# Nanobody substitutions at the LicR_1 interface

The target is the bacterial protein LicR_1, and the sequence shown may be a single domain of it. Its binding site spans helices, loops and a little strand, mixing hydrophobic side chains with charged and polar groups.

Target sequence: MLDKYFDASHFRIVEGEIDQQTLFKTLCDQLHEEGFVDAAFLDSVIEREAIVSTLLGDGIALPHALGLLAKKTVVYTVLAPQGIAWGDETAHVIFLLAISKSEYEEAMTIYDIFVTFLRETRHDAPLRMSEFYAI

Starting nanobody: QLQLVETGGGLVKPGGSLRLSCVVSGFILLLYIMAWVRQAPGKELEWVSSINQQDGATYYEDSVKGRFTISTDNAKNTLYLQMSSLKPEDTAVYYCARAAGYDPSGEYSHWGQGTQVTVSS

Predicted complex (target, then binder):
């Protein structure tokens, strides 16, 4: 079930400095090229994050667009061991959510289970994420 | 375990202010439509306010517009209701609730135990 929306082509480890807007552009441009989203998705993600931060407080962020804009649902995962500035705080695990309307309830259930699991084992998060994508 | 725990109620004089808090656990607050619902003594449940963080929209029942503000702190998994210019008719048990689906006018799947707000001279 989780492998429906999570795959290795949508997974990155960022070991150098990158800012949030450059990260969003990089991920959203790939999703646009692949047909998951249209060109307006990037600006929508930026706008949504500016309303209220999607950072959860354990270094995990869940950026997403306003509304259900994706043509197909996918989660783009980024691990940032050195961290990415996120307002006045820092994100180390980023899940960019591209959610279609037709898959909304299934995707929300999976996201809750996944993110809750990571928060309960967050000291192991980089190792657990590597194992997760091997599944 | 899904839990919603309200705090911040109390006794306050007319014109006063209170901030209610709802700490949630077992789910990610920002992924769900959240609401405050109240029940005055001998009355039915009355929807007060909702927030949908996926579009940033907030909604208010007419009698509380301009006086109450719903907000969140996602880092603390906490929903708030800032209540100002309180009136005796605001006296109620206030519940934090999670919507059952994407529709903010739909049913609520999970509720807290409530916190008492009493507005009296």
């Amino acid at each position: 079930m989780l492998d429906k929306y999570f795959d290795a082509s949508h997974f990155r480890i960022v070991e150098g400095e990158i800012d949030q807007q450059t990260l969003f552009k990089t991920l959203c441009d790939q999703l646009h090229e692949e047909g998951f989203v249209d060109a307006a998705f990037l600006d929508s993600v930026i706008e949504r994050e500016a309303i209220v931060s999607t950072l959860l407080g354990d270094g995990i962020a869940l950026p997403h667009a306003l509304g259900l804009l994706a043509k197909k649902t996918v989660v783009y995962t980024v691990l940032a061991p050195q961290g990415i500035a996120w307002g006045d705080e820092t994100a180390h695990v980023i899940f960019l959510l591209a959610i279609s309307k037709s898959e909304y309830e299934e995707a929300m259930t999976i996201y809750d289970i996944f993110v809750t699991f990571l928060r309960e084992t967050r000291h192991d998060a980089p190792l657990r994420m590597s194992e997760f994508y091997a599944i | 375990q899904l839990q919603l725990v309200e705090t911040g109620g109390g006794l306050v004089k007319p014109g006063g202010s209170l901030r209610l808090s709802c700490v949630v656990s077992g789910f990610i607050l920002l992924l769900y439509i959240m609401a405050w619902v109240r029940q005055a003594p001998g009355k039915e449940l009355e929807w007060v306010s909702s927030i949908n963080q996926q579009d940033g929209a907030t909604y208010y029942e007419d009698s509380v517009k301009g006086r109450f503000t719903i907000s969140t702190d996602n880092a603390k998994n906490t929903l708030y209701l800032q209540m100002s210019s309180l009136k005796p008719e605001d006296t109620a048990v206030y519940y934090c609730a999670r919507a059952a689906g994407y529709d903010p006018s739909g049913e609520y799947s999970h509720w807290g135990q409530g916190t008492q707000v009493t507005v009296s001279s």

All structures and outcomes here come from computational prediction, with no assay behind them. Residues are numbered sequentially along each chain, not by an antibody scheme. Each trial alters the binder and is compared with the working design, the best variant up to that point.

## Trial 1: Ile28 to Pro, Tyr102 to Ser

Q: What happens when Ile28 in CDR1 becomes Pro and Tyr102 in CDR3 becomes Ser?

A: Predicted affinity decreases, and the starting design stays. Ile28 lies against target Leu56 and Val115, and Tyr102 against target Leu68 and Tyr104. The variant cannot be placed reliably, so lost hydrophobic contact at either position is only a plausible explanation.

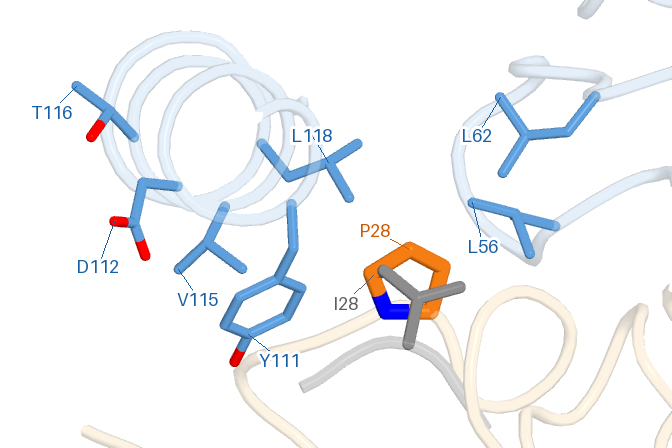
Ile28 to Pro near target Leu56 and Val115, with the old side chain gray, the new one orange and target residues blue. These views use one predicted model apiece and draw its polar contacts as dashes; the text follows the consensus of the predictions, so the two can differ.

## Trial 2: Leu30 to Arg, Asp55 to Val

Q: How does Leu30 to Arg in CDR1 fare alongside Asp55 to Val in CDR2?

A: The pair scores far below the working design and is dropped. Leu30 nestles among target Thr54, Leu56 and Leu62, while Asp55 only grazes target Ile51, Leu66 and Gly67. No dependable complex emerges. A charge probably suits the leucine's largely nonpolar surroundings poorly, though Val55 may share the blame.

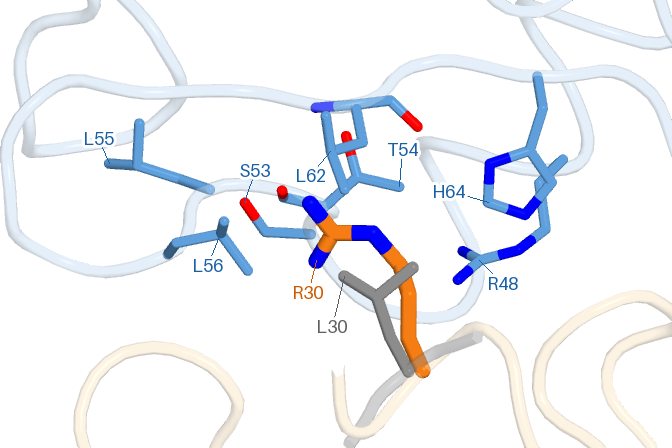
Leu30 to Arg, overlaid on the earlier design's pose, near target Thr54, Leu56 and Leu62.

## Trial 3: Ile28 to Tyr, Tyr102 to Leu

Q: What follows from Ile28 to Tyr with Tyr102 to Leu?

A: Predicted affinity is far lower, so neither is kept. The new contacts are uncertain. Tyrosine may crowd target Leu56 and Val115, and leucine may not replace an aromatic ring against target Leu68 and Tyr104.

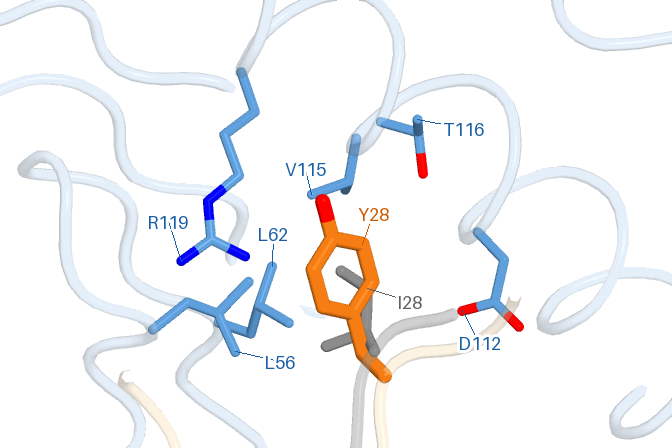
Ile28 to Tyr beside target Leu56, Val115 and Arg119.

## Trial 4: Tyr32 to Phe, Gln54 to Met

Q: What is the effect of Tyr32 to Phe in CDR1 and Gln54 to Met in CDR2?

A: Predicted affinity increases, and both enter the working design. Phe32 still rests on target Asp112 but lacks the hydroxyl to hydrogen-bond with it. Position 54 trades a backbone hydrogen bond with target Gly67 for packing against target His64 and Leu68, which plausibly suits a flexible, nonpolar methionine. Elsewhere, binder Gln53 gains a hydrogen bond to target Arg48, and binder Leu30 loses its packing with target Leu56.

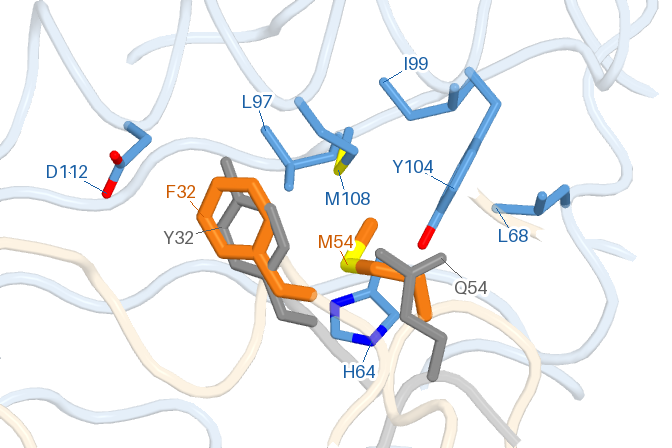
Gln54 to Met and Tyr32 to Phe with target His64, Leu68 and Asp112.

## Trial 5: Met54 to Gln

Q: What if Met54 alone returns to Gln?

A: The variant scores far below the working design, so Met54 stays. This isolates methionine as the favored residue of the two. Its fit against target His64 and Leu68 is the likely reason, although the glutamine variant yields no trustworthy pose.

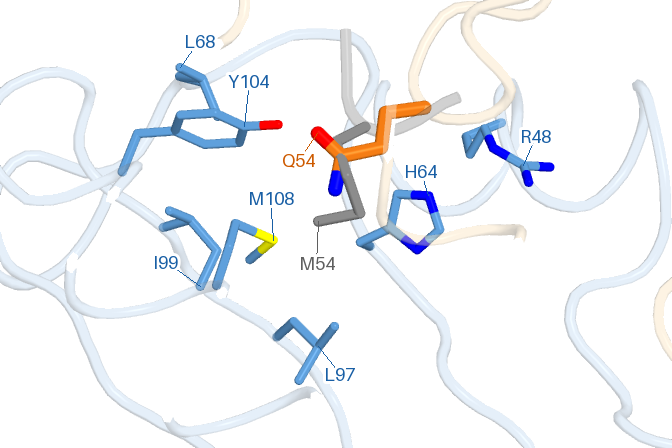
Met54 to Gln near target His64 and Leu68.

## Trial 6: Phe32 to Tyr, Gly56 to Ala

Q: How does the design respond to Phe32 to Tyr plus Gly56 to Ala in CDR2?

A: Predicted affinity is higher, and both are carried forward. Tyr32 recovers the hydrogen bond to target Asp112 and also leans on target Met108. Ala56 reaches target Ile51, whereas glycine only brushed target Leu66. A backbone hydrogen bond to target His64 passes from binder Gln53 to Met54. Gln53 also loses a hydrogen bond to target Arg48, and binder Leu30 eases off target Leu62. Either substitution could supply the gain.

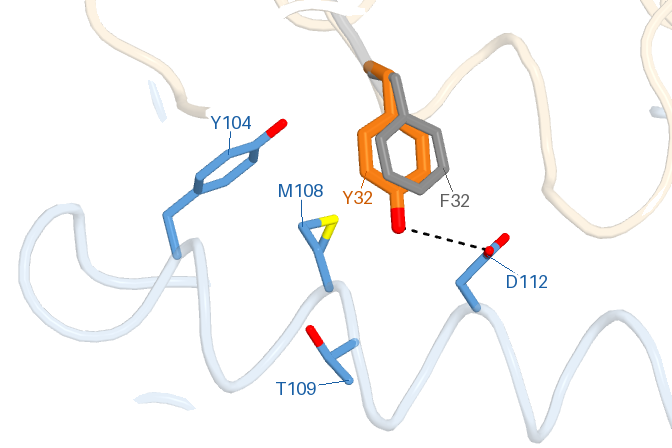
Phe32 to Tyr beside target Met108 and Asp112.

## Trial 7: Leu30 to Val, Met54 to Gln

Q: Where does Leu30 to Val with Met54 to Gln rank?

A: It scores far below the working design and is set aside. Leu30 sits against target Thr54 and Leu56, but the shorter valine only skims the surface. Gln54 still meets target His64 and bonds to the Gly67 backbone, yet lacks Met54's backbone hydrogen bonds to target Arg48 and His64. Both losses may contribute.

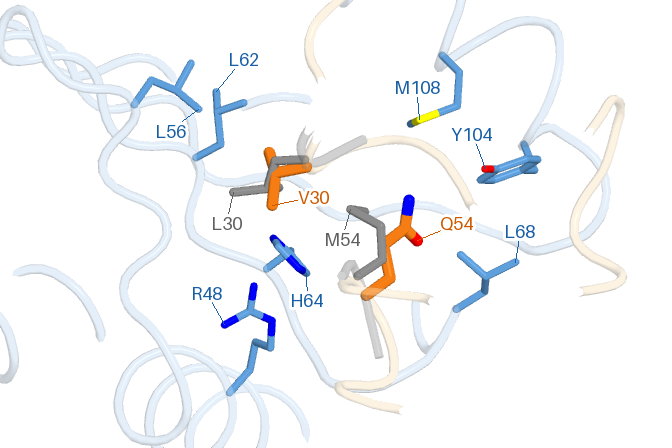
Met54 to Gln and Leu30 to Val near target Arg48, Leu56 and His64.

## Trial 8: Phe27 to Leu, Ala100 to Asp

Q: What comes of Phe27 to Leu in CDR1 and Ala100 to Asp in CDR3?

A: Predicted affinity increases, and the working design takes both. Position 27 stays in faint contact with target Asp112 and leaves Thr116, while position 100 remains at the fringe of target Glu105. Binder Leu31 loses its packing against target Asp112. These contacts do not explain the gain.

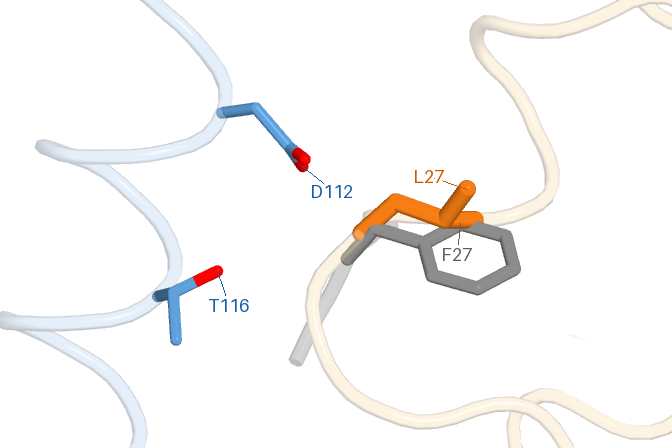
Phe27 to Leu near target Asp112 and Thr116.

## Trial 9: Leu30 to Val, Met54 to Gln

Q: With Leu27 and Asp100 in place, what do Leu30 to Val and Met54 to Gln do?

A: Predicted affinity is again far lower, and the pair is discarded. Val30 gives up the packing against target Thr54 and Leu56. Gln54 once more exchanges backbone hydrogen bonds with target Arg48 and His64 for one with Gly67.

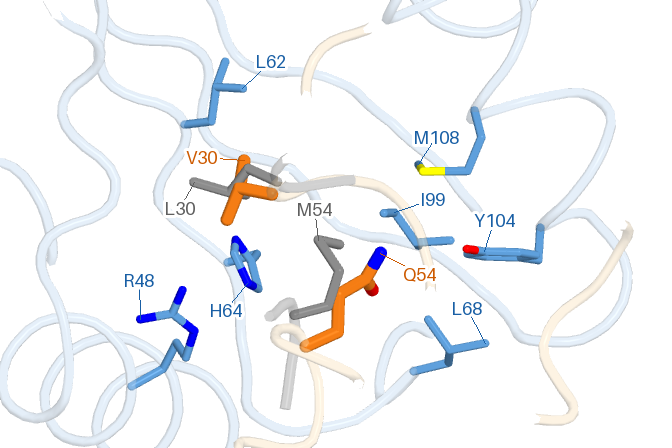
Met54 to Gln and Leu30 to Val with target Arg48, Leu62 and His64.

## Trial 10: Asp100 to Ala

Q: What does Asp100 to Ala do by itself?

A: Predicted affinity decreases, so Asp100 remains. Aspartate therefore contributes in this background, but both residues make only marginal contact with target Glu105, leaving the reason unclear.

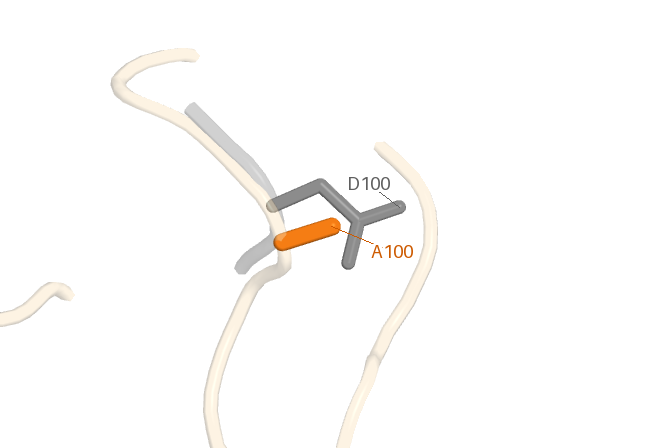
Asp100 to Ala, with no target residue near enough to draw.

## Trial 11: Ala56 to Val

Q: How does Ala56 to Val compare?

A: It scores above the working design and replaces it. Alanine by now contacts target Arg48 and Ile51, and valine keeps both while adding target Val52. The branched side chain probably covers this partly hydrophobic surface more fully.

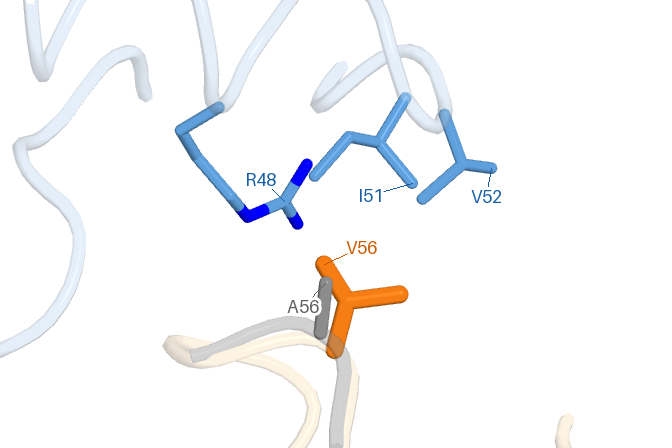
Ala56 to Val beside target Arg48, Ile51 and Val52.

## Trial 12: Tyr32 to Phe, Asp55 to Val

Q: What results from pairing Tyr32 to Phe with Asp55 to Val?

A: Predicted affinity decreases sharply, and neither is retained. Phe32 lies against target Met108 and Asp112 but forfeits tyrosine's hydrogen bonds to Asp112 and the Met108 backbone. Val55 loses the hydrogen bond that Asp55 now makes to the backbone of target Gly67, and binder Met54 loses its backbone bond to target Arg48. Together, these missing polar links likely explain the drop.

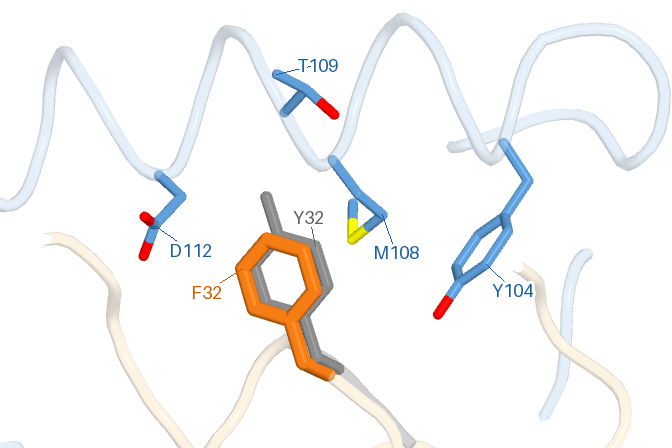
Tyr32 to Phe near target Met108 and Asp112.

## Trial 13: Gly26 to Tyr, Asp55 to Ile

Q: What about Gly26 to Tyr in CDR1 with Asp55 to Ile?

A: This variant scores far below the working design, which stands. Neither residue at position 26 contacts the target consistently. Ile55 rests on target Leu66 in place of the hydrogen bond to target Gly67, and binder Tyr102 loses its packing with target Lys101. Nonpolar contact seems a poor substitute for that bond, though replacing a flexible glycine could also strain CDR1.

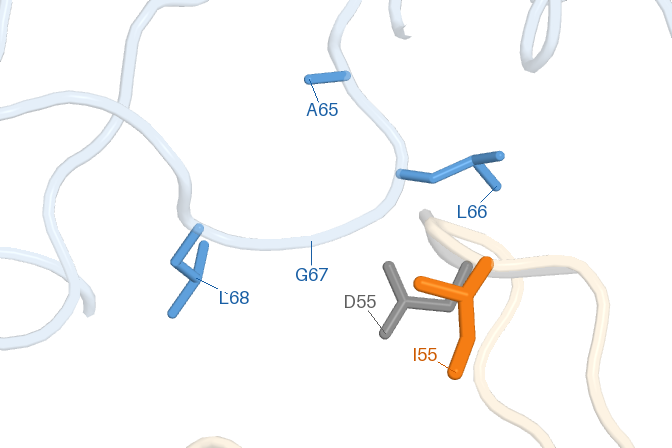
Asp55 to Ile beside target Leu66 and Gly67.

## Trial 14: Tyr32 to Phe, Tyr102 to Phe

Q: What happens when Tyr32 and Tyr102 both become Phe?

A: Predicted affinity is lower, and both tyrosines stay. Phe32 again touches target Met108 and Asp112 without hydrogen bonding. Phe102 holds on to target Leu68 and Tyr104 but loses Lys101. The milder drop than in trial 12 suggests that Asp55 to Val adds a cost of its own there.

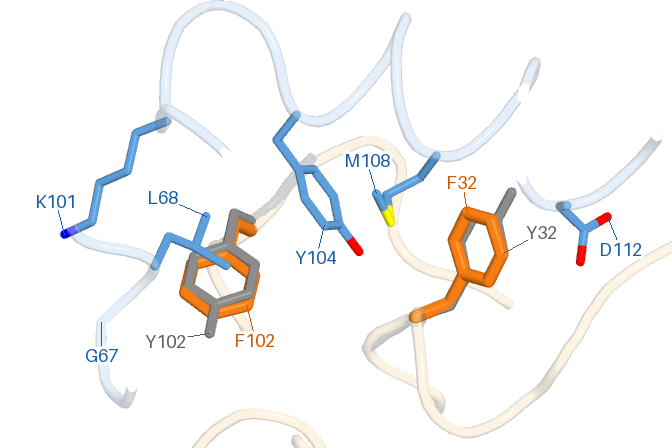
Tyr102 to Phe and Tyr32 to Phe with target Leu68, Lys101, Tyr104 and Asp112.

## Trial 15: Ile28 to Asn, Gly101 to Pro

Q: How does Ile28 to Asn fare with Gly101 to Pro in CDR3?

A: Predicted affinity decreases greatly, and both are rejected. The variant has no reliably modelled placement. Polar asparagine may be ill suited to target Leu56 and Val115, while proline may distort the loop where Gly101 lightly meets target Tyr104 and Glu105.

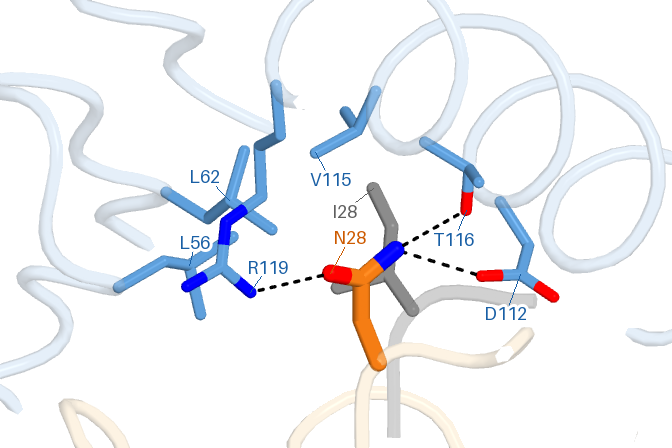
Ile28 to Asn near target Leu56 and Val115.

## Trial 16: Leu30 to Tyr, Tyr32 to Glu

Q: What is the outcome of Leu30 to Tyr with Tyr32 to Glu?

A: The combination scores far below the working design and is not adopted. Tyr30 hydrogen-bonds to target Arg48 and His64 and contacts Leu56, Leu62 and His64. Glu32, however, replaces tyrosine's hydrogen bonds with a negative charge beside target Asp112, and binder Asp100 comes close to the like-charged target Glu105. Binder Ile28 and Tyr102 lose packing with target Leu56 and Lys101 respectively, and binder Leu31 loses its backbone bond to target Tyr104. Repulsion and a disturbed fit plausibly outweigh the new contacts.

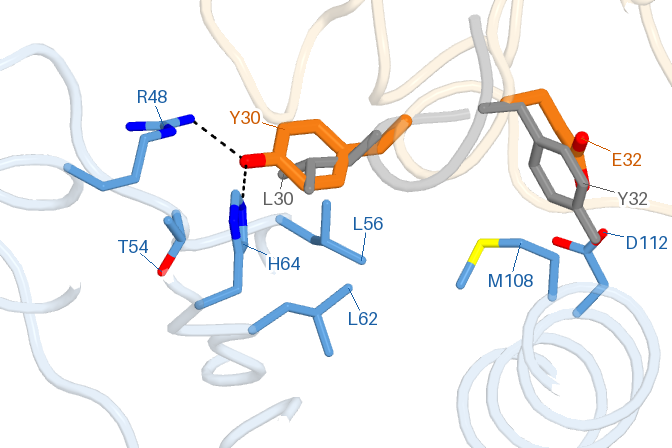
Leu30 to Tyr and Tyr32 to Glu with target Arg48, His64 and Asp112.

## What this target wants from a binder

The best design is that of trial 11, with predicted affinity far higher than the start. It carries Phe27 to Leu, Gln54 to Met, Gly56 to Val and Ala100 to Asp.

Final nanobody: QLQLVETGGGLVKPGGSLRLSCVVSGLILLLYIMAWVRQAPGKELEWVSSINQMDVATYYEDSVKGRFTISTDNAKNTLYLQMSSLKPEDTAVYYCARADGYDPSGEYSHWGQGTQVTVSS

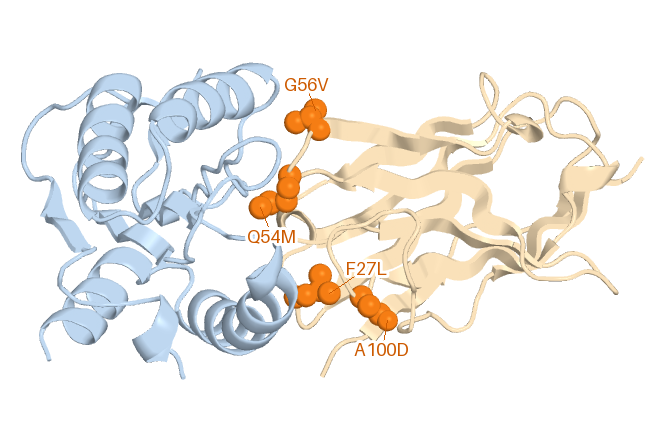
The final complex, with the target pale blue, the binder pale orange and side chains that differ from the start as orange spheres.

In CDR1, the predictions favor aliphatic side chains: Ile28 on target Leu56 and Val115, and Leu30 on target Thr54 and Leu56. Binder Leu31, never varied, adds contact with target Leu62, Met108 and Tyr111. Tyrosine is preferred at binder position 32, bonding to target Asp112 and the Met108 backbone, and at 102, against target Leu68, Lys101 and Tyr104.

In CDR2, they favor Met54 against target His64 and Leu68, Asp55 bonded to the target Gly67 backbone, and Val56 against target Arg48, Ile51 and Val52. Single substitutions support Met54, Val56 and, for no evident reason, Asp100 in CDR3.

The predictions disfavor glutamine at binder position 54. Less certainly, since the substitutions come in pairs, they also disfavor replacing Ile28, Leu30 or Tyr102, putting a hydrophobic residue at 55, and removing the hydroxyl or adding a negative charge at 32.